Substitutions in a minibinder against a bacterial methyltransferase

The surface this binder covers on bacterial methylated-DNA--protein-cysteine methyltransferase spans the N-terminal strands, their proline-containing loop, and a C-terminal helix with both charged and hydrophobic side chains. The 65-residue binder meets it with two helices.

Target sequence: MSHFTDYSSPLGPMTLQANSQGLLGVWFATQTTQPEHLGDYVKECPILNKTIRQLDEYFSGQRTQFELPLAASGTAFQQSVWHALCKIPYGEIWSYQQLAEAIGNPKAVRAVGLANGKNPISIIVPCHRVVGKNGQLTGYAGGLERKAFLLELEQRR

Starting binder: SMSEEAQIIQRRMMYLIVILREDAEALQRRLRSGDITERELRQLAGALVRQVKALIKLYRDFRAQ

Predicted complex (target, then binder):
Amino acid sequence: MSHFTDYSSPLGPMTLQANSQGLLGVWFATQTTQPEHLGDYVKECPILNKTIRQLDEYFSGQRTQFELPLAASGTAFQQSVWHALCKIPYGEIWSYQQLAEAIGNPKAVRAVGLANGKNPISIIVPCHRVVGKNGQLTGYAGGLERKAFLLELEQRR
Amino acid sequence: SMSEEAQIIQRRMMYLIVILREDAEALQRRLRSGDITERELRQLAGALVRQVKALIKLYRDFRAQ
């Protein structure tokens, strides 16, 4: 039912997972949020092929928005956080407080940060666009250097 | 002094070098231990190649500033 493939990105190896409904995950190899069971390895899959094309366009600076079906599982709270992340425009950043406010729960900053860190679909669901109140890069499952690179990539066109 | 554009490109090159070094060290450790499949080796090696190509492109952009 689920399938996965490899993507050799400019920021290191990535794993892409999907089912018939859409993307389930996009992870750098160093991320601990990757599930133990990914399904069957495939070289070709329409959803995964489209994902790779759009990631290549993103890394080349030609794409600022993704048009891909997303099917990641999570609690209602996690889903609300990840949905709000998708509203952060390319090249912009939000604070964790702004993210908490965007989901209508301004007191839940710590919980929002945890949900942000559990984002299963890196880059496409742009958790890298959320920073600490003073602009500090305070965490990213793919590592702070990757987060910094992505943010600077999005500043230069 | 360097332009703001050149400084940004230079920082991107530095971040990429750190990532490349980490990935190369991870590959080295896995090859040494034998804890790697052929598929995983192809993925890691392919990513290193893409990282080097990205670095060269950034250098060209840096020099064009």

All structures and outcomes here are computed, and none has been confirmed by experiment. Each variant is compared with the baseline, the best design so far, and its substitutions are kept only if it comes out ahead. Substituted residues belong to the binder and their partners to the target.

Q: Gln43 touches Asp6 and Pro13 and hydrogen-bonds with Ser8 and Met14. What does Gln43→Arg do?

A: Predicted affinity decreases. Arginine adds a salt bridge to Asp6 and trades the Met14 bond for one to Thr15, so the contacts do not explain the loss.

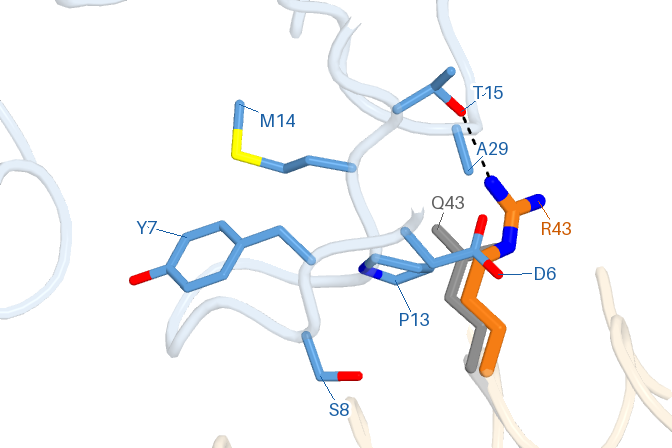
Gln43→Arg near Asp6 and Thr15, with the old side chain gray, the new one orange and target residues blue. Here and below, any dashes link polar atoms that lie close in one sampled model; the text goes by what most predictions agree on, which may be fewer bonds.

Q: Leu16 grazes Pro10, Leu11 and Phe149, while Arg39 lies against Phe4 and Tyr41 and pairs with Asp6. How does Leu16→Phe + Arg39→Glu fare?

A: It falls far behind in the prediction, with no reliable placement. Glutamate may repel Asp6, or phenylalanine may crowd the interface.

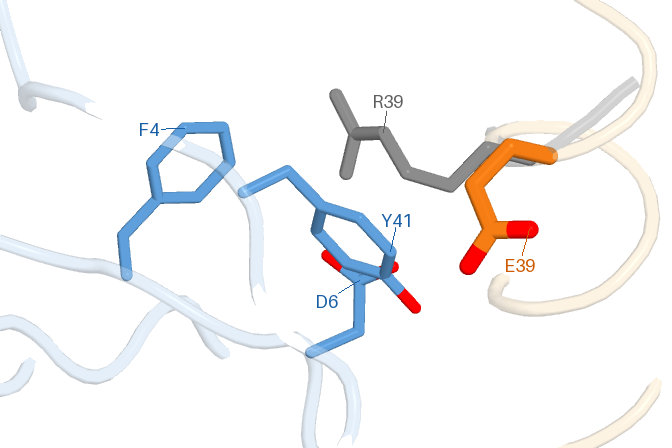
Arg39→Glu, overlaid on the earlier pose, near Phe4, Asp6 and Tyr41.

Q: Arg50 bonds to the Ser8 backbone, touches Ser9 and Pro10, and pairs with Asp56. What about Arg50→Lys?

A: Predicted affinity is about the same. Lysine keeps both the hydrogen bond and the salt bridge, which probably makes it an adequate replacement.

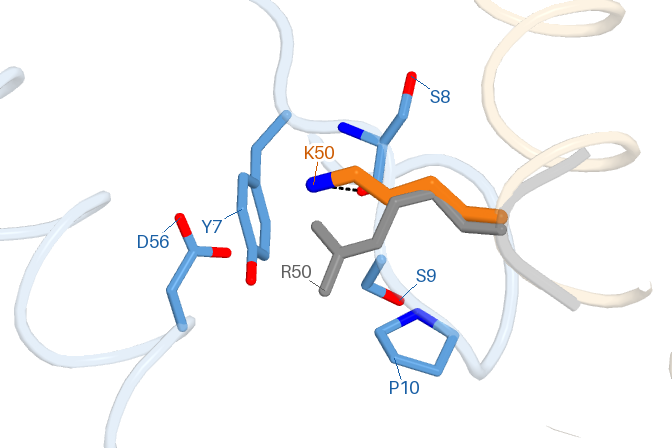
Arg50→Lys beside Ser8 and Asp56.

Q: Val18 rests against Glu145, and Arg50 reaches from the loop to Asp56. What follows from Val18→Asn + Arg50→Asp?

A: The modelled interaction gets weaker. Asn18 still meets Glu145, but Asp50 touches only Pro13, and binder residues 43 and 47 lose Ser8. A loosened second helix may be responsible, though neither substitution is isolated.

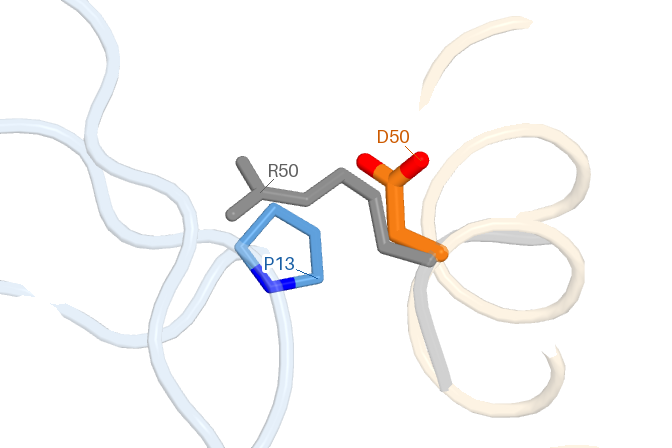
Arg50→Asp near Pro13, with the old binder overlaid on the new pose.

Q: Asp23 forms a salt bridge with Arg146. What happens with Asp23→Glu?

A: The prediction hardly moves. The bridge persists, suggesting that either acid can reach.

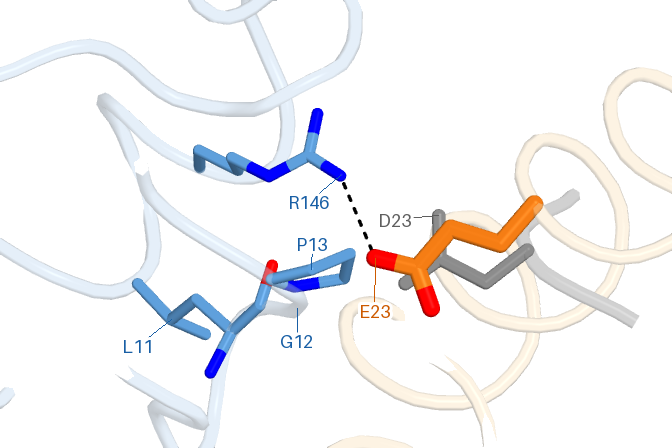
Asp23→Glu beside Arg146.

Q: Gln43 lies by Asp6, Ser8 and Met14, and both it and Leu44 touch Pro13. What does Gln43→Arg + Leu44→Asp bring?

A: Predicted affinity increases greatly, and this becomes the baseline. Arg43 again bonds with Asp6 and Thr15, while Asp44 stays against Pro13. Since Arg43 alone loses ground, Asp44 makes the difference, at least alongside it. It may steady the neighboring arginine or suit an exposed edge better than leucine, but its contact with Pro13 does not reveal why.

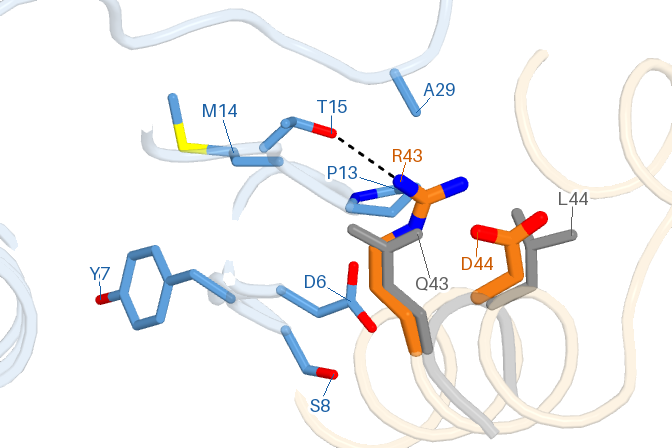
Gln43→Arg + Leu44→Asp around Asp6, Pro13 and Thr15.

Q: Ala47 sits against Ser8, Gly12 and Pro13, a turn from the bridge between Arg50 and Asp56. How does Ala47→Thr + Arg50→Asn compare?

A: It comes out behind in the prediction. Thr47 keeps the same neighbors, while Asn50 retains only the Ser8 backbone bond. Either extra bulk against the loop or the shorter reach at 50 could be the cause.

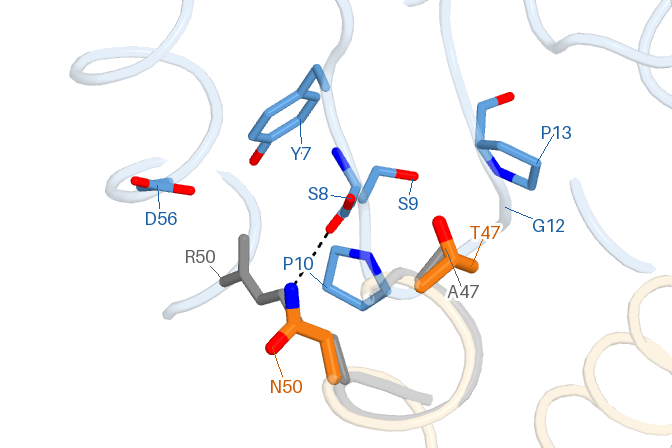
Ala47→Thr + Arg50→Asn near Ser8, Pro13 and Asp56.

Q: Ile19 nestles among Leu11, Glu145 and Arg146, and Arg43 bonds with Asp6, Ser8 and Thr15. What comes of Ile19→Tyr + Arg43→Leu?

A: Predicted affinity decreases sharply, and the binder cannot be placed with confidence. Tyrosine may be too large, and leucine cannot make arginine's side-chain bonds.

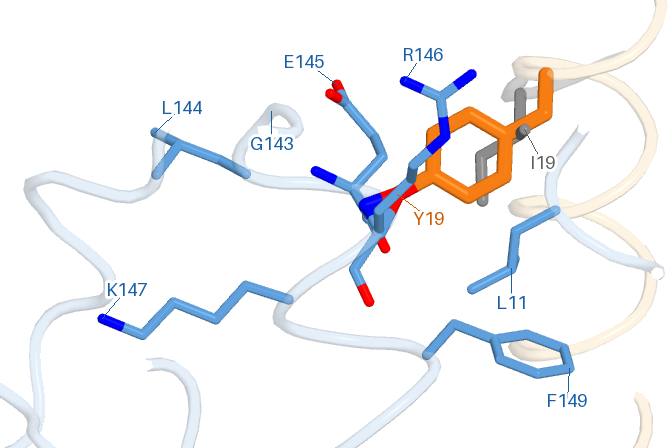
Ile19→Tyr among Leu11, Glu145 and Arg146.

Q: Tyr15 covers Ala148, Phe149 and Glu152, and Asp23 pairs with Arg146. What is the effect of Tyr15→Ser + Asp23→Ser?

A: The modelled interaction gets much weaker, and the binder sits differently. Ser15 bonds to the Glu145 backbone, while Ser23 only brushes Gly12 and Pro13. Losing the ring and the salt bridge together probably unseats the first helix.

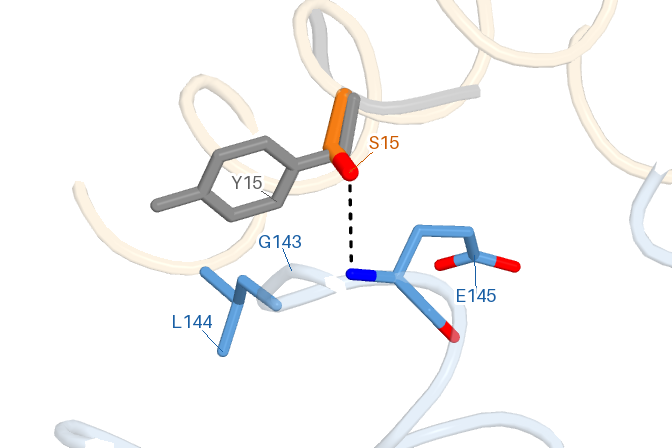
Tyr15→Ser near Glu145, with the old binder overlaid on the new pose.

Q: Glu5 has no stable partner in this baseline, while Arg39 engages Phe4, Asp6 and Tyr41. Where does Glu5→Asp + Arg39→Tyr land?

A: Far behind in the prediction. Asp5 remains unengaged, and Tyr39 hydrogen-bonds to Asp6 and touches Tyr41 but misses Phe4. The lost salt bridge to Asp6 is a plausible cause, though it is not tested alone.

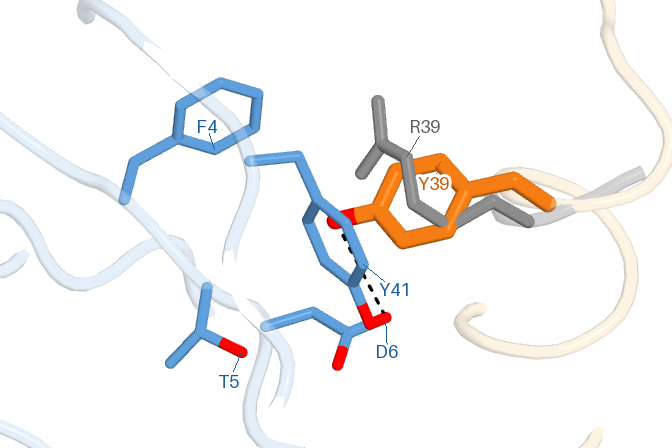
Arg39→Tyr beside Phe4, Asp6 and Tyr41.

Q: Ile8 scarcely reaches Glu152, and Ala54 just skims Pro10. What does Ile8→Arg + Ala54→Met do?

A: The modelled interaction gets stronger, and both substitutions join the baseline. Arg8 meets Gln155, Met54 lies against Pro10 and Phe59, and the binder's Leu58 now contacts Phe149. The longer side chains likely fill unused space, and either could supply the gain.

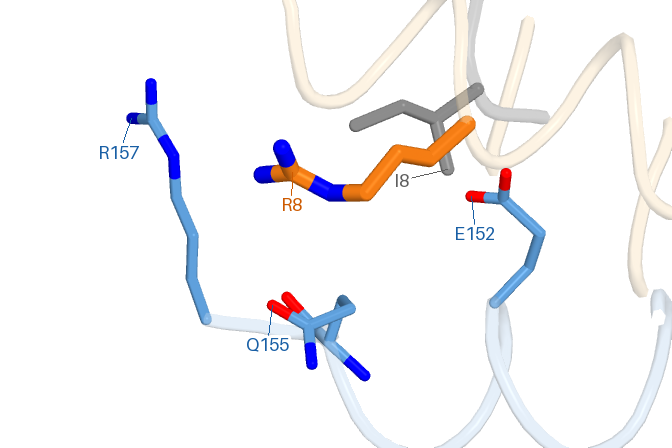
Ile8→Arg near Glu152 and Gln155.

Q: With Asp23 paired to Arg146 and Met54 against Pro10 and Phe59, how does Asp23→Asn + Met54→Tyr fare?

A: Predicted affinity decreases. Asn23 holds Arg146 by a hydrogen bond only. Tyr54 touches Pro10 and Phe149 and bonds to the Phe59 backbone, while the binder's Leu58 loses Phe149. The missing charge or the bulky ring may be at fault.

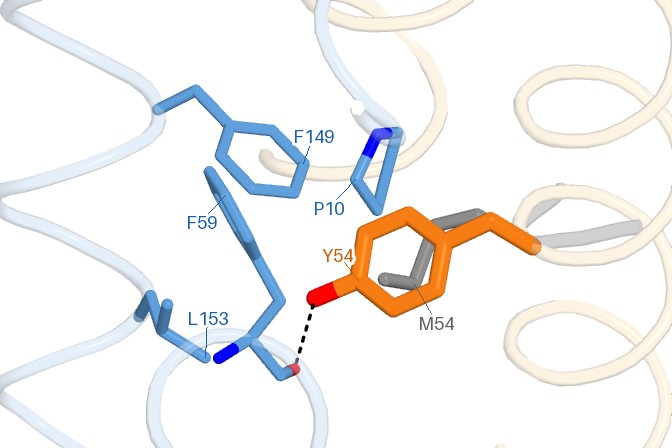
Met54→Tyr among Pro10, Phe59 and Phe149.

Q: Arg12 lies across Phe149, Glu152 and Leu153. What happens with Arg12→Met?

A: It comes out ahead in the prediction and becomes the baseline. Met12 keeps those neighbors and adds Arg156, while the binder's Glu5 pairs with Arg156 and bonds to the Arg157 backbone. A neutral chain probably suits this hydrophobic patch and avoids repelling Arg156.

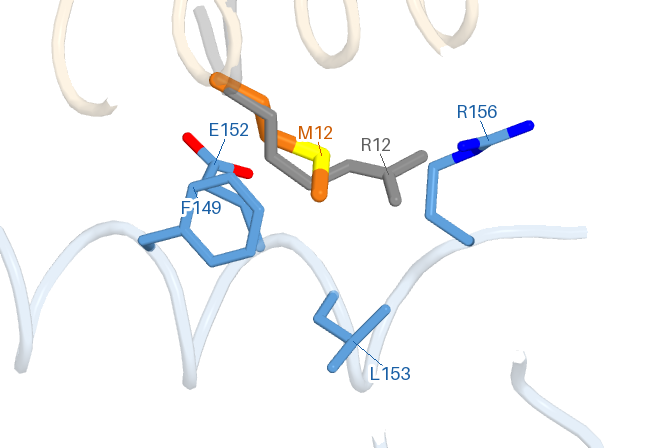
Arg12→Met beside Phe149, Leu153 and Arg156.

Q: Ala47 fits against Ser8, Gly12 and Pro13, and Asp61 pairs with Arg156. What about Ala47→Asp + Asp61→Glu?

A: The modelled interaction weakens. Asp47 hydrogen-bonds to Ser8 but loses Gly12. Glu61 keeps its bridge, yet the binder's Glu5 lets go of Arg156 and Arg157. The cost could arise at either site.

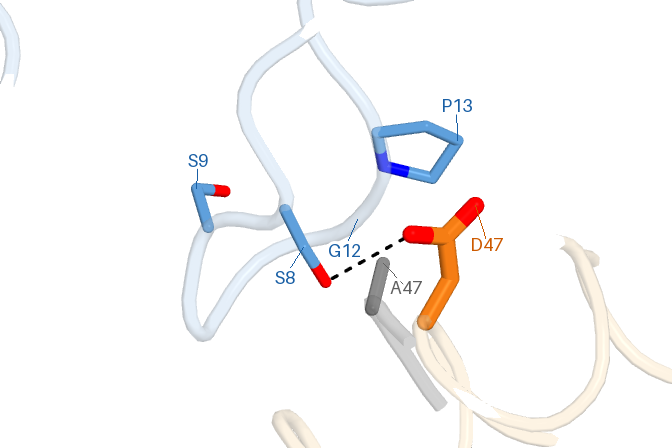
Ala47→Asp near Ser8, Gly12 and Pro13.

Q: Ile19 contacts Leu11, Glu145 and Arg146. How does Ile19→Leu compare?

A: Predicted affinity stays about level. Leucine loses Leu11 but keeps the other partners, so similar size and hydrophobicity seem sufficient.

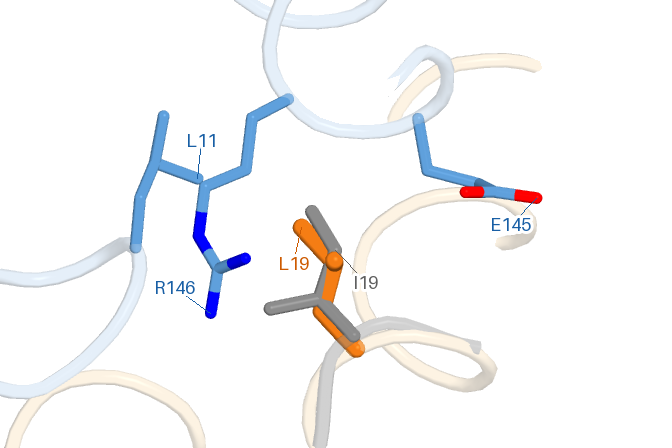
Ile19→Leu among Leu11, Glu145 and Arg146.

Q: Arg50 engages Ser8, Ser9, Pro10 and Asp56, and Met54 now touches Pro10, Phe59 and Phe149. What follows from Arg50→Glu + Met54→Leu?

A: The modelled interaction is essentially unchanged. Glu50 touches only Pro10, and Leu54 keeps Pro10 and Phe149. Unless leucine compensates, the Asp56 bridge appears dispensable here, which cautions against blaming earlier losses on charge at 50.

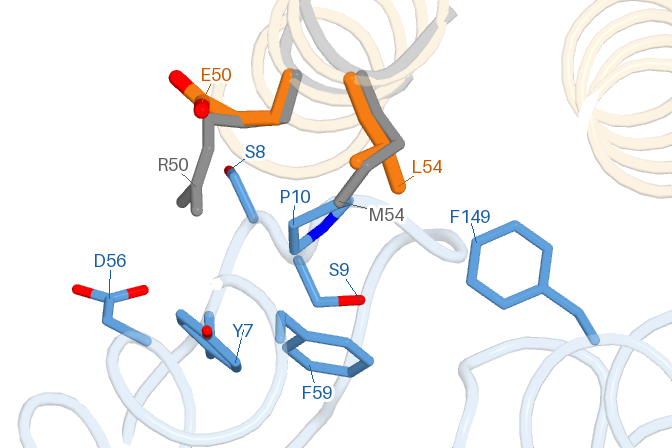
Arg50→Glu + Met54→Leu near Pro10, Asp56 and Phe149.

Q: Arg39 meets Phe4, Asp6 and Tyr41, and Asp44 rests on Pro13. What does Arg39→Thr + Asp44→Phe bring?

A: Predicted affinity decreases. Thr39 makes no lasting contact, while Phe44 still touches Pro13. The loss may reflect the missing arginine, the return of a hydrophobic residue at 44, or both.

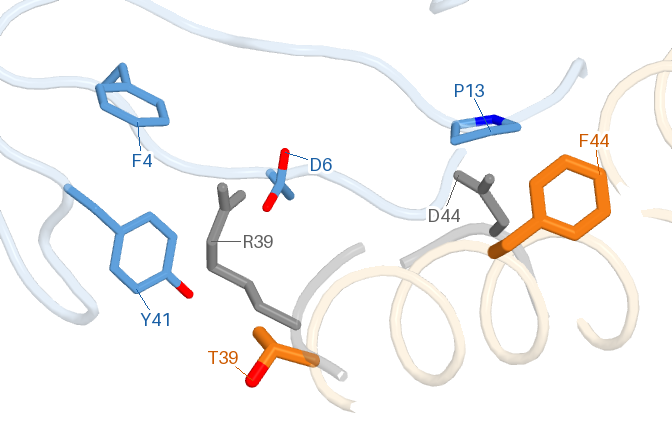
Arg39→Thr + Asp44→Phe near Phe4, Asp6, Pro13 and Tyr41.

The best design carries Ile8→Arg + Arg12→Met + Gln43→Arg + Leu44→Asp + Ala54→Met and comes out far ahead of the start in the prediction.

Final binder: SMSEEAQRIQRMMMYLIVILREDAEALQRRLRSGDITERELRRDAGALVRQVKMLIKLYRDFRAQ

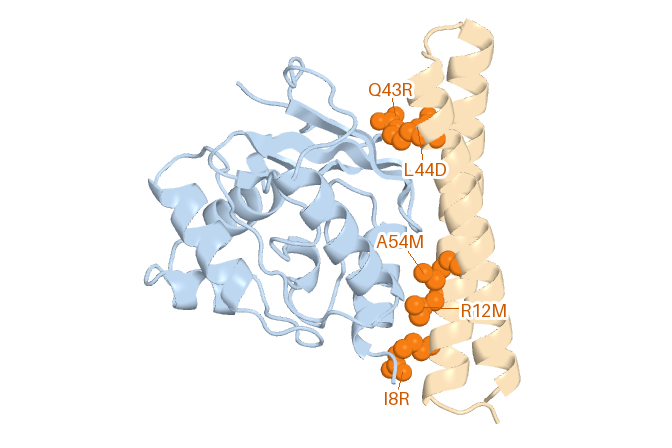
The final complex, with the target pale blue, the binder pale orange and side chains that differ from the start as orange spheres.

Against the target's C-terminal helix, the predictions favor methionine over arginine at binder position 12, isoleucine or leucine at 19, and either acid at 23 facing Arg146. Along the strands and loop, they favor Asp44 beside Arg43, although that arginine is unhelpful alone.

Paired substitutions give less certain support to a long side chain at binder position 8, tyrosine at 15, arginine at 39 facing Asp6, a small residue at 47, and methionine or leucine at 54 against Pro10. Position 50 accepts lysine and, alongside Leu54, even glutamate. The predictions disfavor variants that remove Arg39, strip Tyr15 and Asp23 together, enlarge Ala47, or place aromatic rings at 16, 19, 44 or 54, though each of these was tested only as a double substitution.